# A minibinder against a betaproteobacterial cytoplasmic protein

The binder covers a surface formed by the target's N-terminal helix, a helical stretch near its C-terminus and the neighboring loops. Nonpolar and aromatic side chains lie there alongside acidic and basic ones. The target is a cytoplasmic protein from Betaproteobacteria, or possibly one domain of it.

Target sequence: MNELLAAYRYTTNNWAQIQASKLCGCCNCMQIFPPDEITAWAGLDLDRVDDPAAVAQQTAMCPRCGNEAVLGDQSGFPVNAPFLLRMNEAWFQRTLIRPAIKKK

Starting binder, 91 residues: NKKMVRRLKAIFKFGRDLLRATFRFFLKNEVSIEENKETLDILQAVMDIHQIIIENTSNPYLRREAKLTKKKLELLHYFLEDFYLMQLANQ

Predicted starting complex, target first:
């Protein structure tokens, strides 16, 4: 629980994390991509666009699905399919009640 | 117009500041049932404020920011609500 909550925190206000990362993943659509595909950012204060502190408060939007769900490899959490699936199930599949039809 | 935009941006900033404060609180503390309930109530109130903005603004940029902020708050609220139900079950 604490690991997943901590990872969710790093999907927010993550400009510096993403700039330092070589690989990113989206917890909503589970796609993995380089950070240079990210062209849209949320939370920019339009009155302070030249202020590095305001820029640093921005949150990456996934280039594929548009959600504020991106982790970079500098988050301290693995950017890989198993971890993104754990995040997806914990945070982004709130209406998905079934744990998928799993074979044992 | 400018005053309204500034007020709405402050509301969005408050919502994101609430997210960060909530992350810190739950990650650094053993949060009681009562503290979790208070947090859920605060999150709900701020989500409701964002919903009012979504329904009443004609500015597509402000609507987008309100929806994005509300979604982050809503996901956190759902996560903490599951934790709250678990706390009640173990009482």
């Amino acid at each position: 629980m604490n690991e997943l909550l901590a990872a969710y925190r790093y999907t927010t206000n993550n400009w510096a994390q993403i700039q330092a990362s070589k690989l990113c993943g989206c917890c909503n659509c589970m796609q993995i991509f380089p950070p240079d595909e990210i062209t849209a950012w949320a939370g920019l204060d339009l009155d302070r666009v030249d202020d590095p502190a305001a820029v640093a408060q921005q949150t990456a939007m996934c280039p594929r699905c548009g959600n504020e769900a991106v982790l970079g490899d500098q988050s301290g959490f693995p950017v890989n399919a198993p971890f993104l699936l754990r995040m997806n199930e914990a945070w982004f599949q709130r209406t998905l009640i079934r744990p998928a039809i799993k074979k044992k | 117009n400018k005053k309204m935009v500034r007020r709405l941006k402050a509301i969005f900033k408050f919502g994101r500041d609430l997210l960060r404060a909530t992350f810190r609180f739950f990650l650094k503390n053993e949060v009681s049932i009562e503290e979790n309930k208070e947090t859920l109530d605060i999150l709900q109130a701020v989500m409701d404020i964002h919903q009012i903005i979504i329904e009443n603004t004609s500015n597509p940029y402000l609507r987008r920011e309100a929806k994005l902020t509300k979604k982050k708050l809503e996901l956190l609220h759902y996560f903490l609500e599951d934790f709250y139900l678990m706390q009640l079950a173990n009482q």

In the starting design, binder helix 1 lies against the target's N-terminal helix, while binder helix 3 runs from the target loops around L46 and E68, across Y8 and W91, to R94. All structures and effects on binding here are a prediction model's presumably reasonable guesses, and none is measured. Each trial applies an edit to the baseline, meaning the best design so far.

## Helices 1 and 3 along the target surface

Trial 1 makes the edit D82L in helix 3, where the aspartate rests against target R94 and forms a salt bridge with it. When D82L is introduced into the baseline, predicted binding declines. The variant has no reliable placement on the target. Leucine cannot pair with an arginine's charge, so the lost salt bridge is a likely cause.

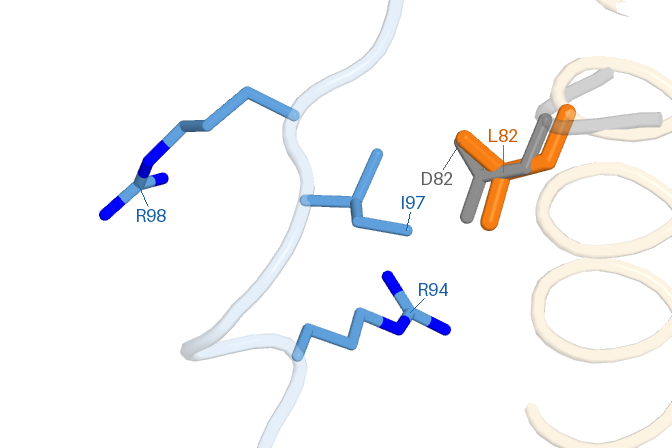
D82L, with the old side chain in gray, the new one in orange and target R94, I97 and R98 in blue. These views use one predicted model apiece and draw its polar contacts as dashes; only those that persist from model to model count as bonds in the text.

Trial 2, F26T, replaces a helix 1 phenylalanine that only grazes target L5. The variant is predicted to be a weaker binder than the baseline, and its pose is uncertain. So light a contact hardly explains the loss, though the ring may support the binder's own packing in a way that a small, polar threonine cannot.

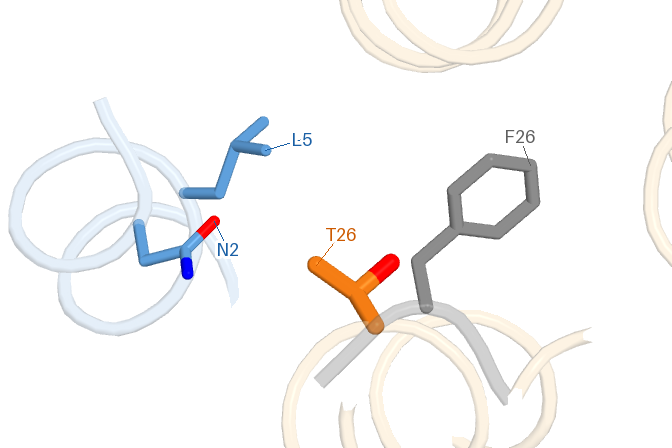
F26T beside target N2 and L5.

Trial 3, L8I, changes a helix 1 leucine with no lasting target contact. Applied to the baseline, it is binding-neutral in the model and is not kept. Isoleucine also stays clear of the target, and the swap preserves size and nonpolar character.

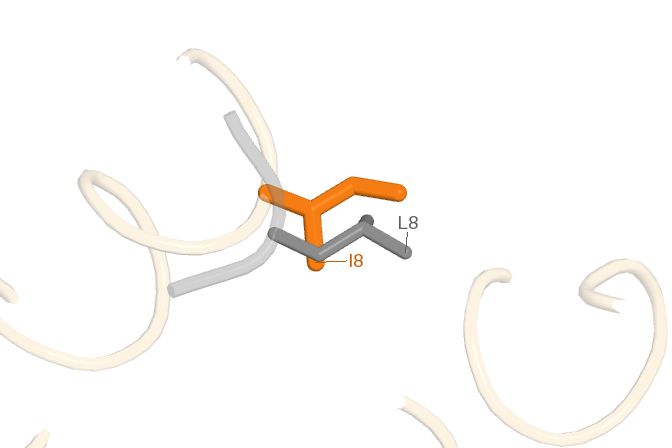
L8I, with no target residue near enough to draw.

Trial 4 is L68K, at a helix 3 leucine that lies against target M61 and E68. In the prediction, this mutant looks like a step backward. No dependable pose emerges. Lysine could in principle pair with target E68, but apparently its charge does not make up for the leucine's packing.

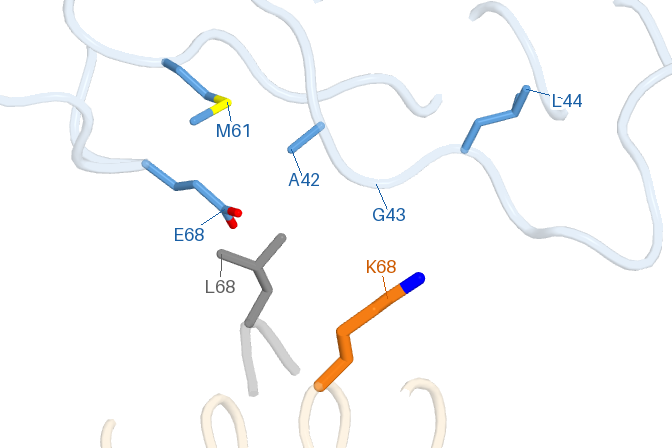
L68K among target A42, G43, L44, M61 and E68.

Trial 5, K71I, replaces a helix 3 lysine that just reaches target N67. With this edit in the baseline, computed binding declines. The model cannot place the variant with confidence. A nonpolar, β-branched residue may be a poor neighbor for the asparagine's amide, although the contacts offer little evidence.

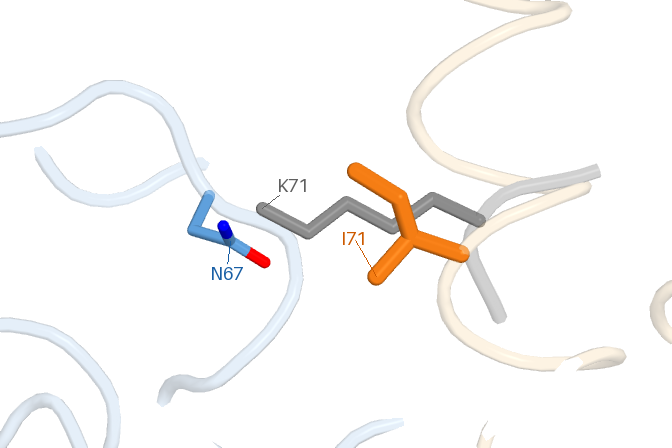
K71I next to target N67.

Trial 6, F79L, shrinks a helix 3 residue nestled among target M1, L5 and W91. The variant is expected to be the weaker binder, so the starting design remains the baseline. Its contacts are unresolved, but leucine probably fills this nonpolar site less completely than a flat phenyl ring.

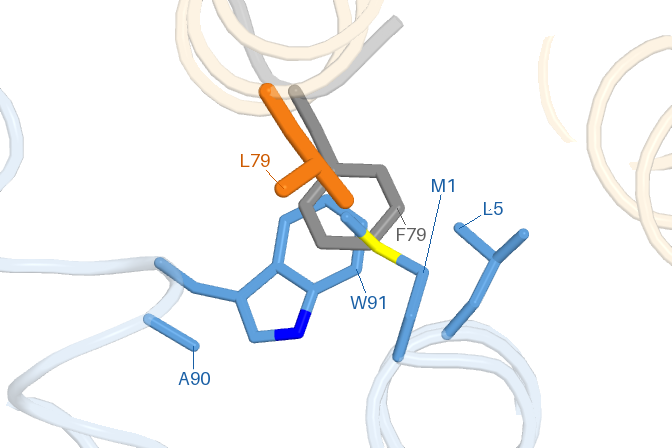
F79L with target M1, L5, A90 and W91.

## Helix 3 beside target E68 and W91

Trial 7, L68R, returns to the binder leucine that touches target M61 and E68. The edit favors predicted binding and becomes part of the baseline. Arginine lies against target A42 and E68 and forms a salt bridge with the latter. The binder also shifts: its K72 gains a salt bridge to target E68 and its F79 reaches target A90, while its K9 loses the bridge to target D45 and its K72 leaves target Y8. Since lysine fares worse here, the benefit probably depends on arginine's reach and its flat guanidinium group, which can pack and pair at once.

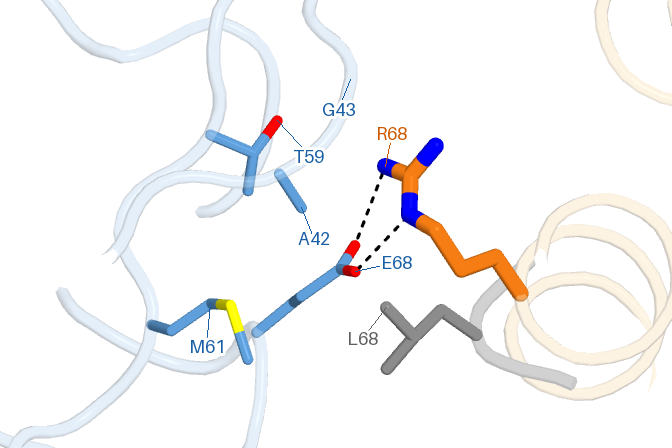
L68R among target A42, G43, T59, M61 and E68.

Trial 8, L75I, alters a helix 3 leucine seated against the aromatic target residues Y8, W91 and F92. As modelled, the mutant looks like a setback, and it finds no convincing pose. Isoleucine has the same volume but branches nearer the backbone, which suggests that this site is sensitive to shape.

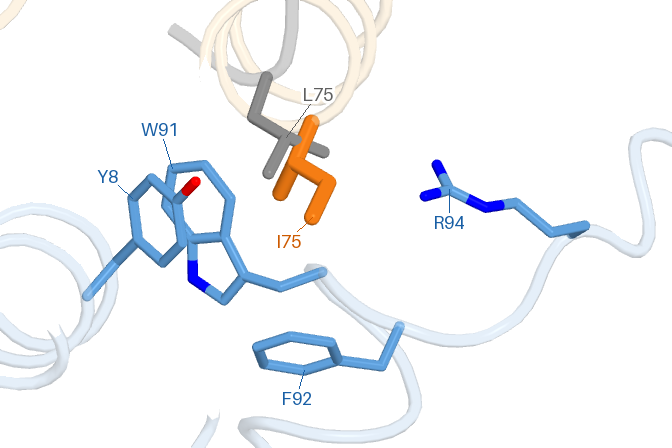
L75I facing target Y8, W91, F92 and R94.

Trial 9, L75P, replaces the same leucine in that aromatic cluster. When it enters the baseline, predicted binding declines. Proline touches target Y8 and W91 but not F92, and the binder moves. Binder K72 trades its salt bridge with target E68 for hydrogen bonds to target Y8 and T11, and binder F79 leaves target A90. Proline probably both underfills the site and strains the helix.

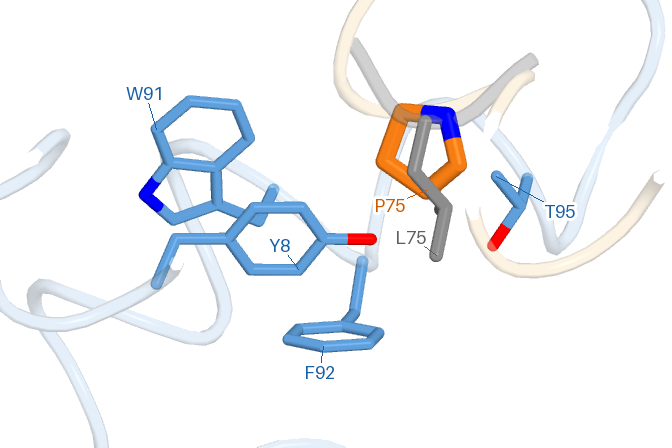
L75P facing target Y8, W91, F92 and T95.

## Along the target's N-terminal helix

Trial 10, L27F, enlarges a helix 1 leucine that sits on target L5, A6 and R9. The variant is predicted to be by far the weaker binder. Its position on the target is unsettled. The helices may approach too closely here to admit a rigid ring.

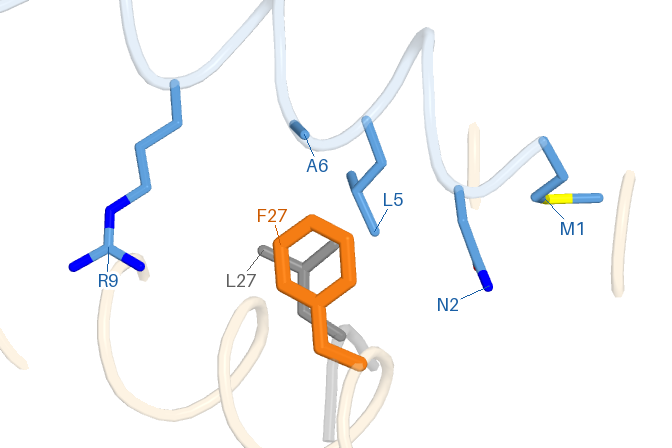
L27F against target M1, N2, L5, A6 and R9.

Trial 11, R20E, reverses the charge of a helix 1 arginine that has no consistent partner on the target. Applied to the baseline, it strongly favors modelled binding and is carried forward with L68R. The glutamate forms a salt bridge with target R9. The edit plausibly turns repulsion into attraction, which would explain how a position without a direct contact can matter so much.

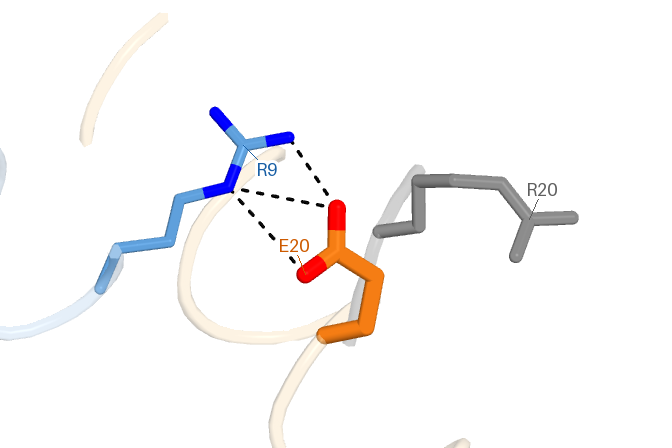
R20E opposite target R9.

Trial 12 is F79Q, at the helix 3 ring that now contacts target M1, L4, L5, A90 and W91. The prediction makes this mutant look like a large step backward. Glutamine stays against target W91 and hydrogen-bonds to the backbone of target A90, but it loses the N-terminal helix. The polar bond seems a poor exchange for that nonpolar packing.

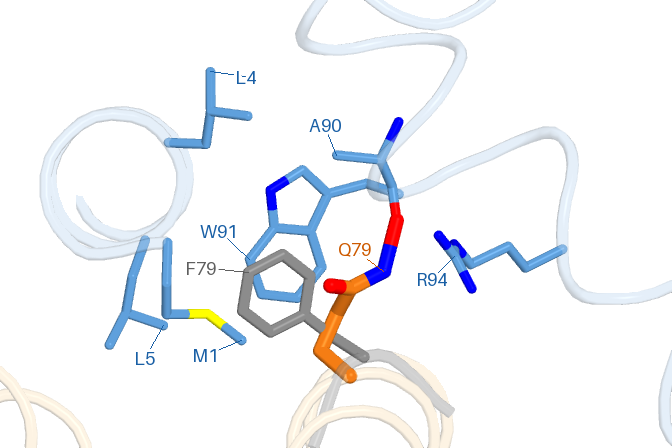
F79Q with target M1, L4, L5, A90, W91 and R94.

## Near target R94 and R98

Trial 13, L85E, puts an acid late in helix 3, where the baseline's leucine makes no persistent target contact. On its introduction, predicted binding holds steady, and leucine stays. The glutamate only brushes target R98, presumably too loosely for the opposite charges to add much.

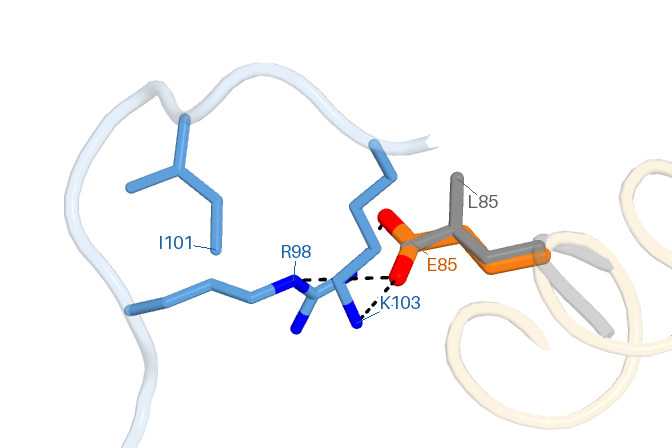
L85E near target R98, I101 and K103.

Trial 14, Y78G, removes a helix 3 tyrosine that leans on target R98 and hydrogen-bonds to it. The variant is computed to be the stronger binder and becomes the baseline. The glycine's backbone hydrogen-bonds to target R94, and binder E81 gains a salt bridge with that same arginine. Glycine usually costs helix stability, but removing the ring may give target R94 room to approach.

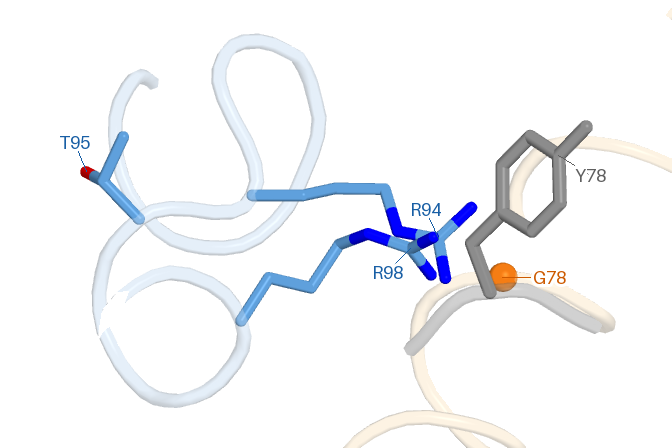
Y78G near target R94, T95 and R98.

## The flanks of the interface

Trial 15, K9R, changes a helix 1 lysine that forms salt bridges with target D45 and D47 in the current baseline. The edit is predicted to be binding-neutral and is not adopted. Arginine keeps no regular contact with the target, so these bridges may contribute little, as is common for charge pairs exposed to water.

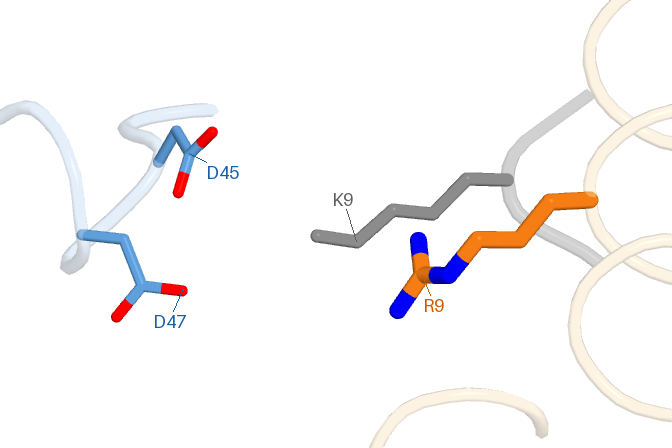
K9R beside target D45 and D47.

Trial 16, F26R, revisits the helix 1 phenylalanine, which lightly touches target N2 and L5. In the model, this mutant looks like a major setback. Arginine skims the same residues, and binder D82 gains packing against target R94, so the contacts do not explain the drop. Together with F26T, the result suggests that a large nonpolar residue here supports the binder's fold.

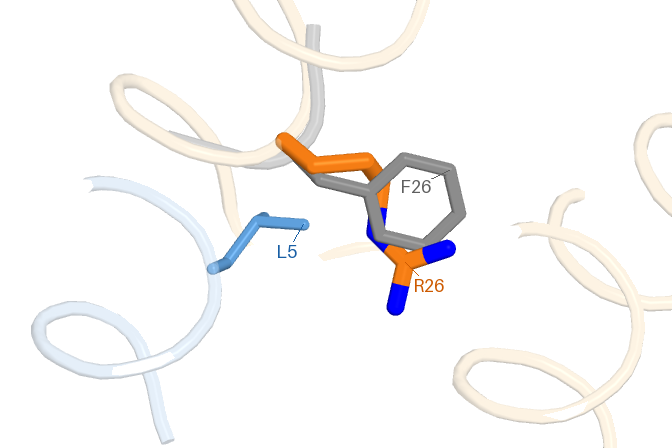
F26R beside target L5.

Trial 17, R64G, removes a helix 3 arginine that touches target M61 in the starting design but has no stable contact in the baseline. With R64G introduced, expected binding declines. Glycine makes no lasting contact either, but others rearrange. Binder K9, Y61 and R68 lose target D47, L46 and A42, respectively, while binder R16, R68 and K72 gain target E68, M61 and Y8. A more flexible helix may be responsible.

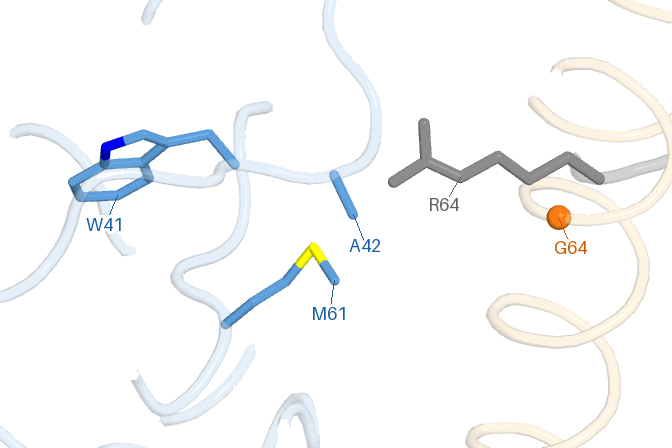
R64G near target W41, A42 and M61.

## Helix 3 over target W91

Trial 18, L76R, puts a charge in place of a helix 3 leucine resting on target W91. The variant is predicted to be much the weaker binder, and it has no trustworthy pose. Arginine likely sacrifices close packing on the indole ring while bringing a charge into nonpolar surroundings.

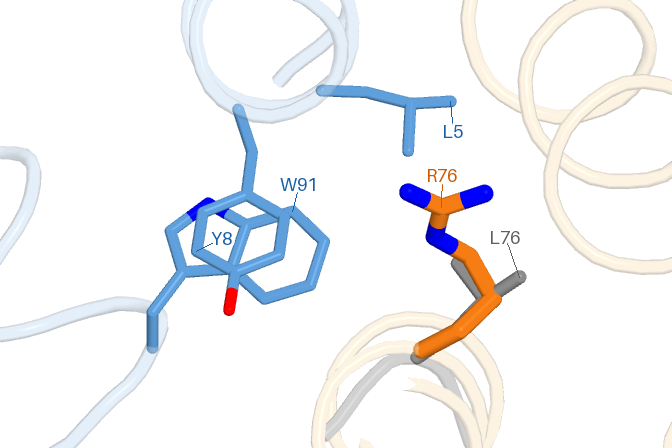
L76R laid onto the earlier design's pose, with target L5, Y8 and W91.

Trial 19, F79W, enlarges the binder ring held among target M1, L4, L5, A90 and W91. Applied to the baseline, it strongly disfavors predicted binding. Tryptophan retains only target M1, L5 and W91. Binder L75 also loses target F92, binder L76 loses target W91, and binder E81 loses its bridge to target R94. The larger ring probably props helix 3 away from the surface.

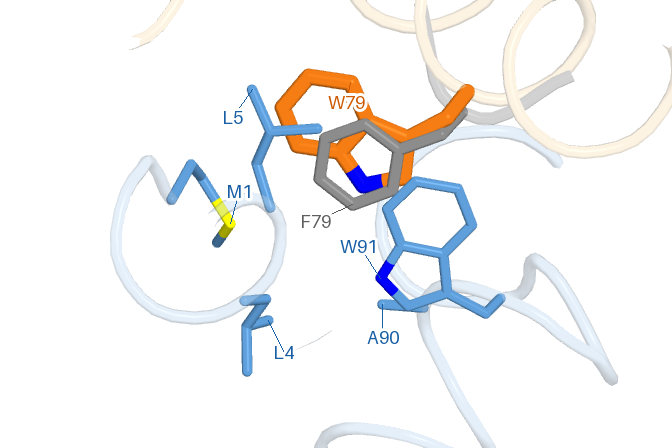
F79W with target M1, L4, L5, A90 and W91.

## The whole interface

The best design in the series is R20E+L68R+Y78G. It is predicted to bind far better than the starting design, and its interface is modelled with confidence.

Final sequence: NKKMVRRLKAIFKFGRDLLEATFRFFLKNEVSIEENKETLDILQAVMDIHQIIIENTSNPYLRREAKRTKKKLELLHGFLEDFYLMQLANQ

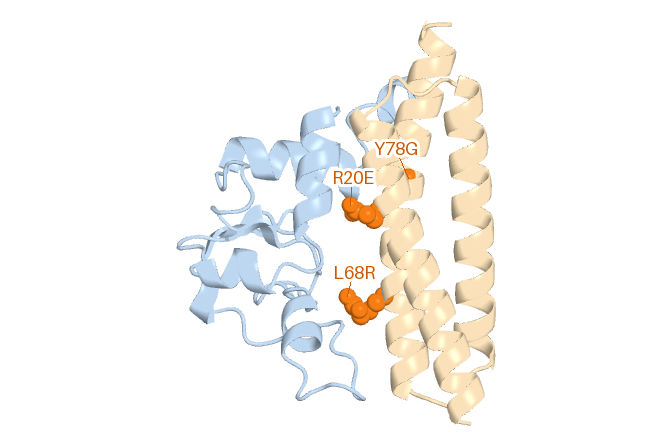
The final complex, with the target in pale blue, the binder in pale orange and the side chains that differ from the start as orange spheres.

The predictions favor a closely fitted nonpolar center. Binder L75, L76 and F79 cover target W91 and its neighbors, while binder F23 and L27 lie along the target's N-terminal helix. Phenylalanine suits binder position 79 better than leucine, glutamine or tryptophan, and leucine outperforms the replacements tried at 27, 75 and 76. Binder F26 is worth keeping despite its light contact.

Around that center, the predictions favor complementary charges: glutamate at binder position 20 for target R9, arginine at 68 for target E68, and aspartate at 82 for target R94 and R98. Glycine is preferred to tyrosine at binder position 78, where it appears to let binder E81 pair with target R94. Lysine is preferred to isoleucine at binder position 71, beside target N67.

On the same computed evidence, a binder should avoid larger rings at positions 27 and 79, polar or charged residues at 26, 76 and 79, isoleucine or proline at 75, lysine at 68 and glycine at 64.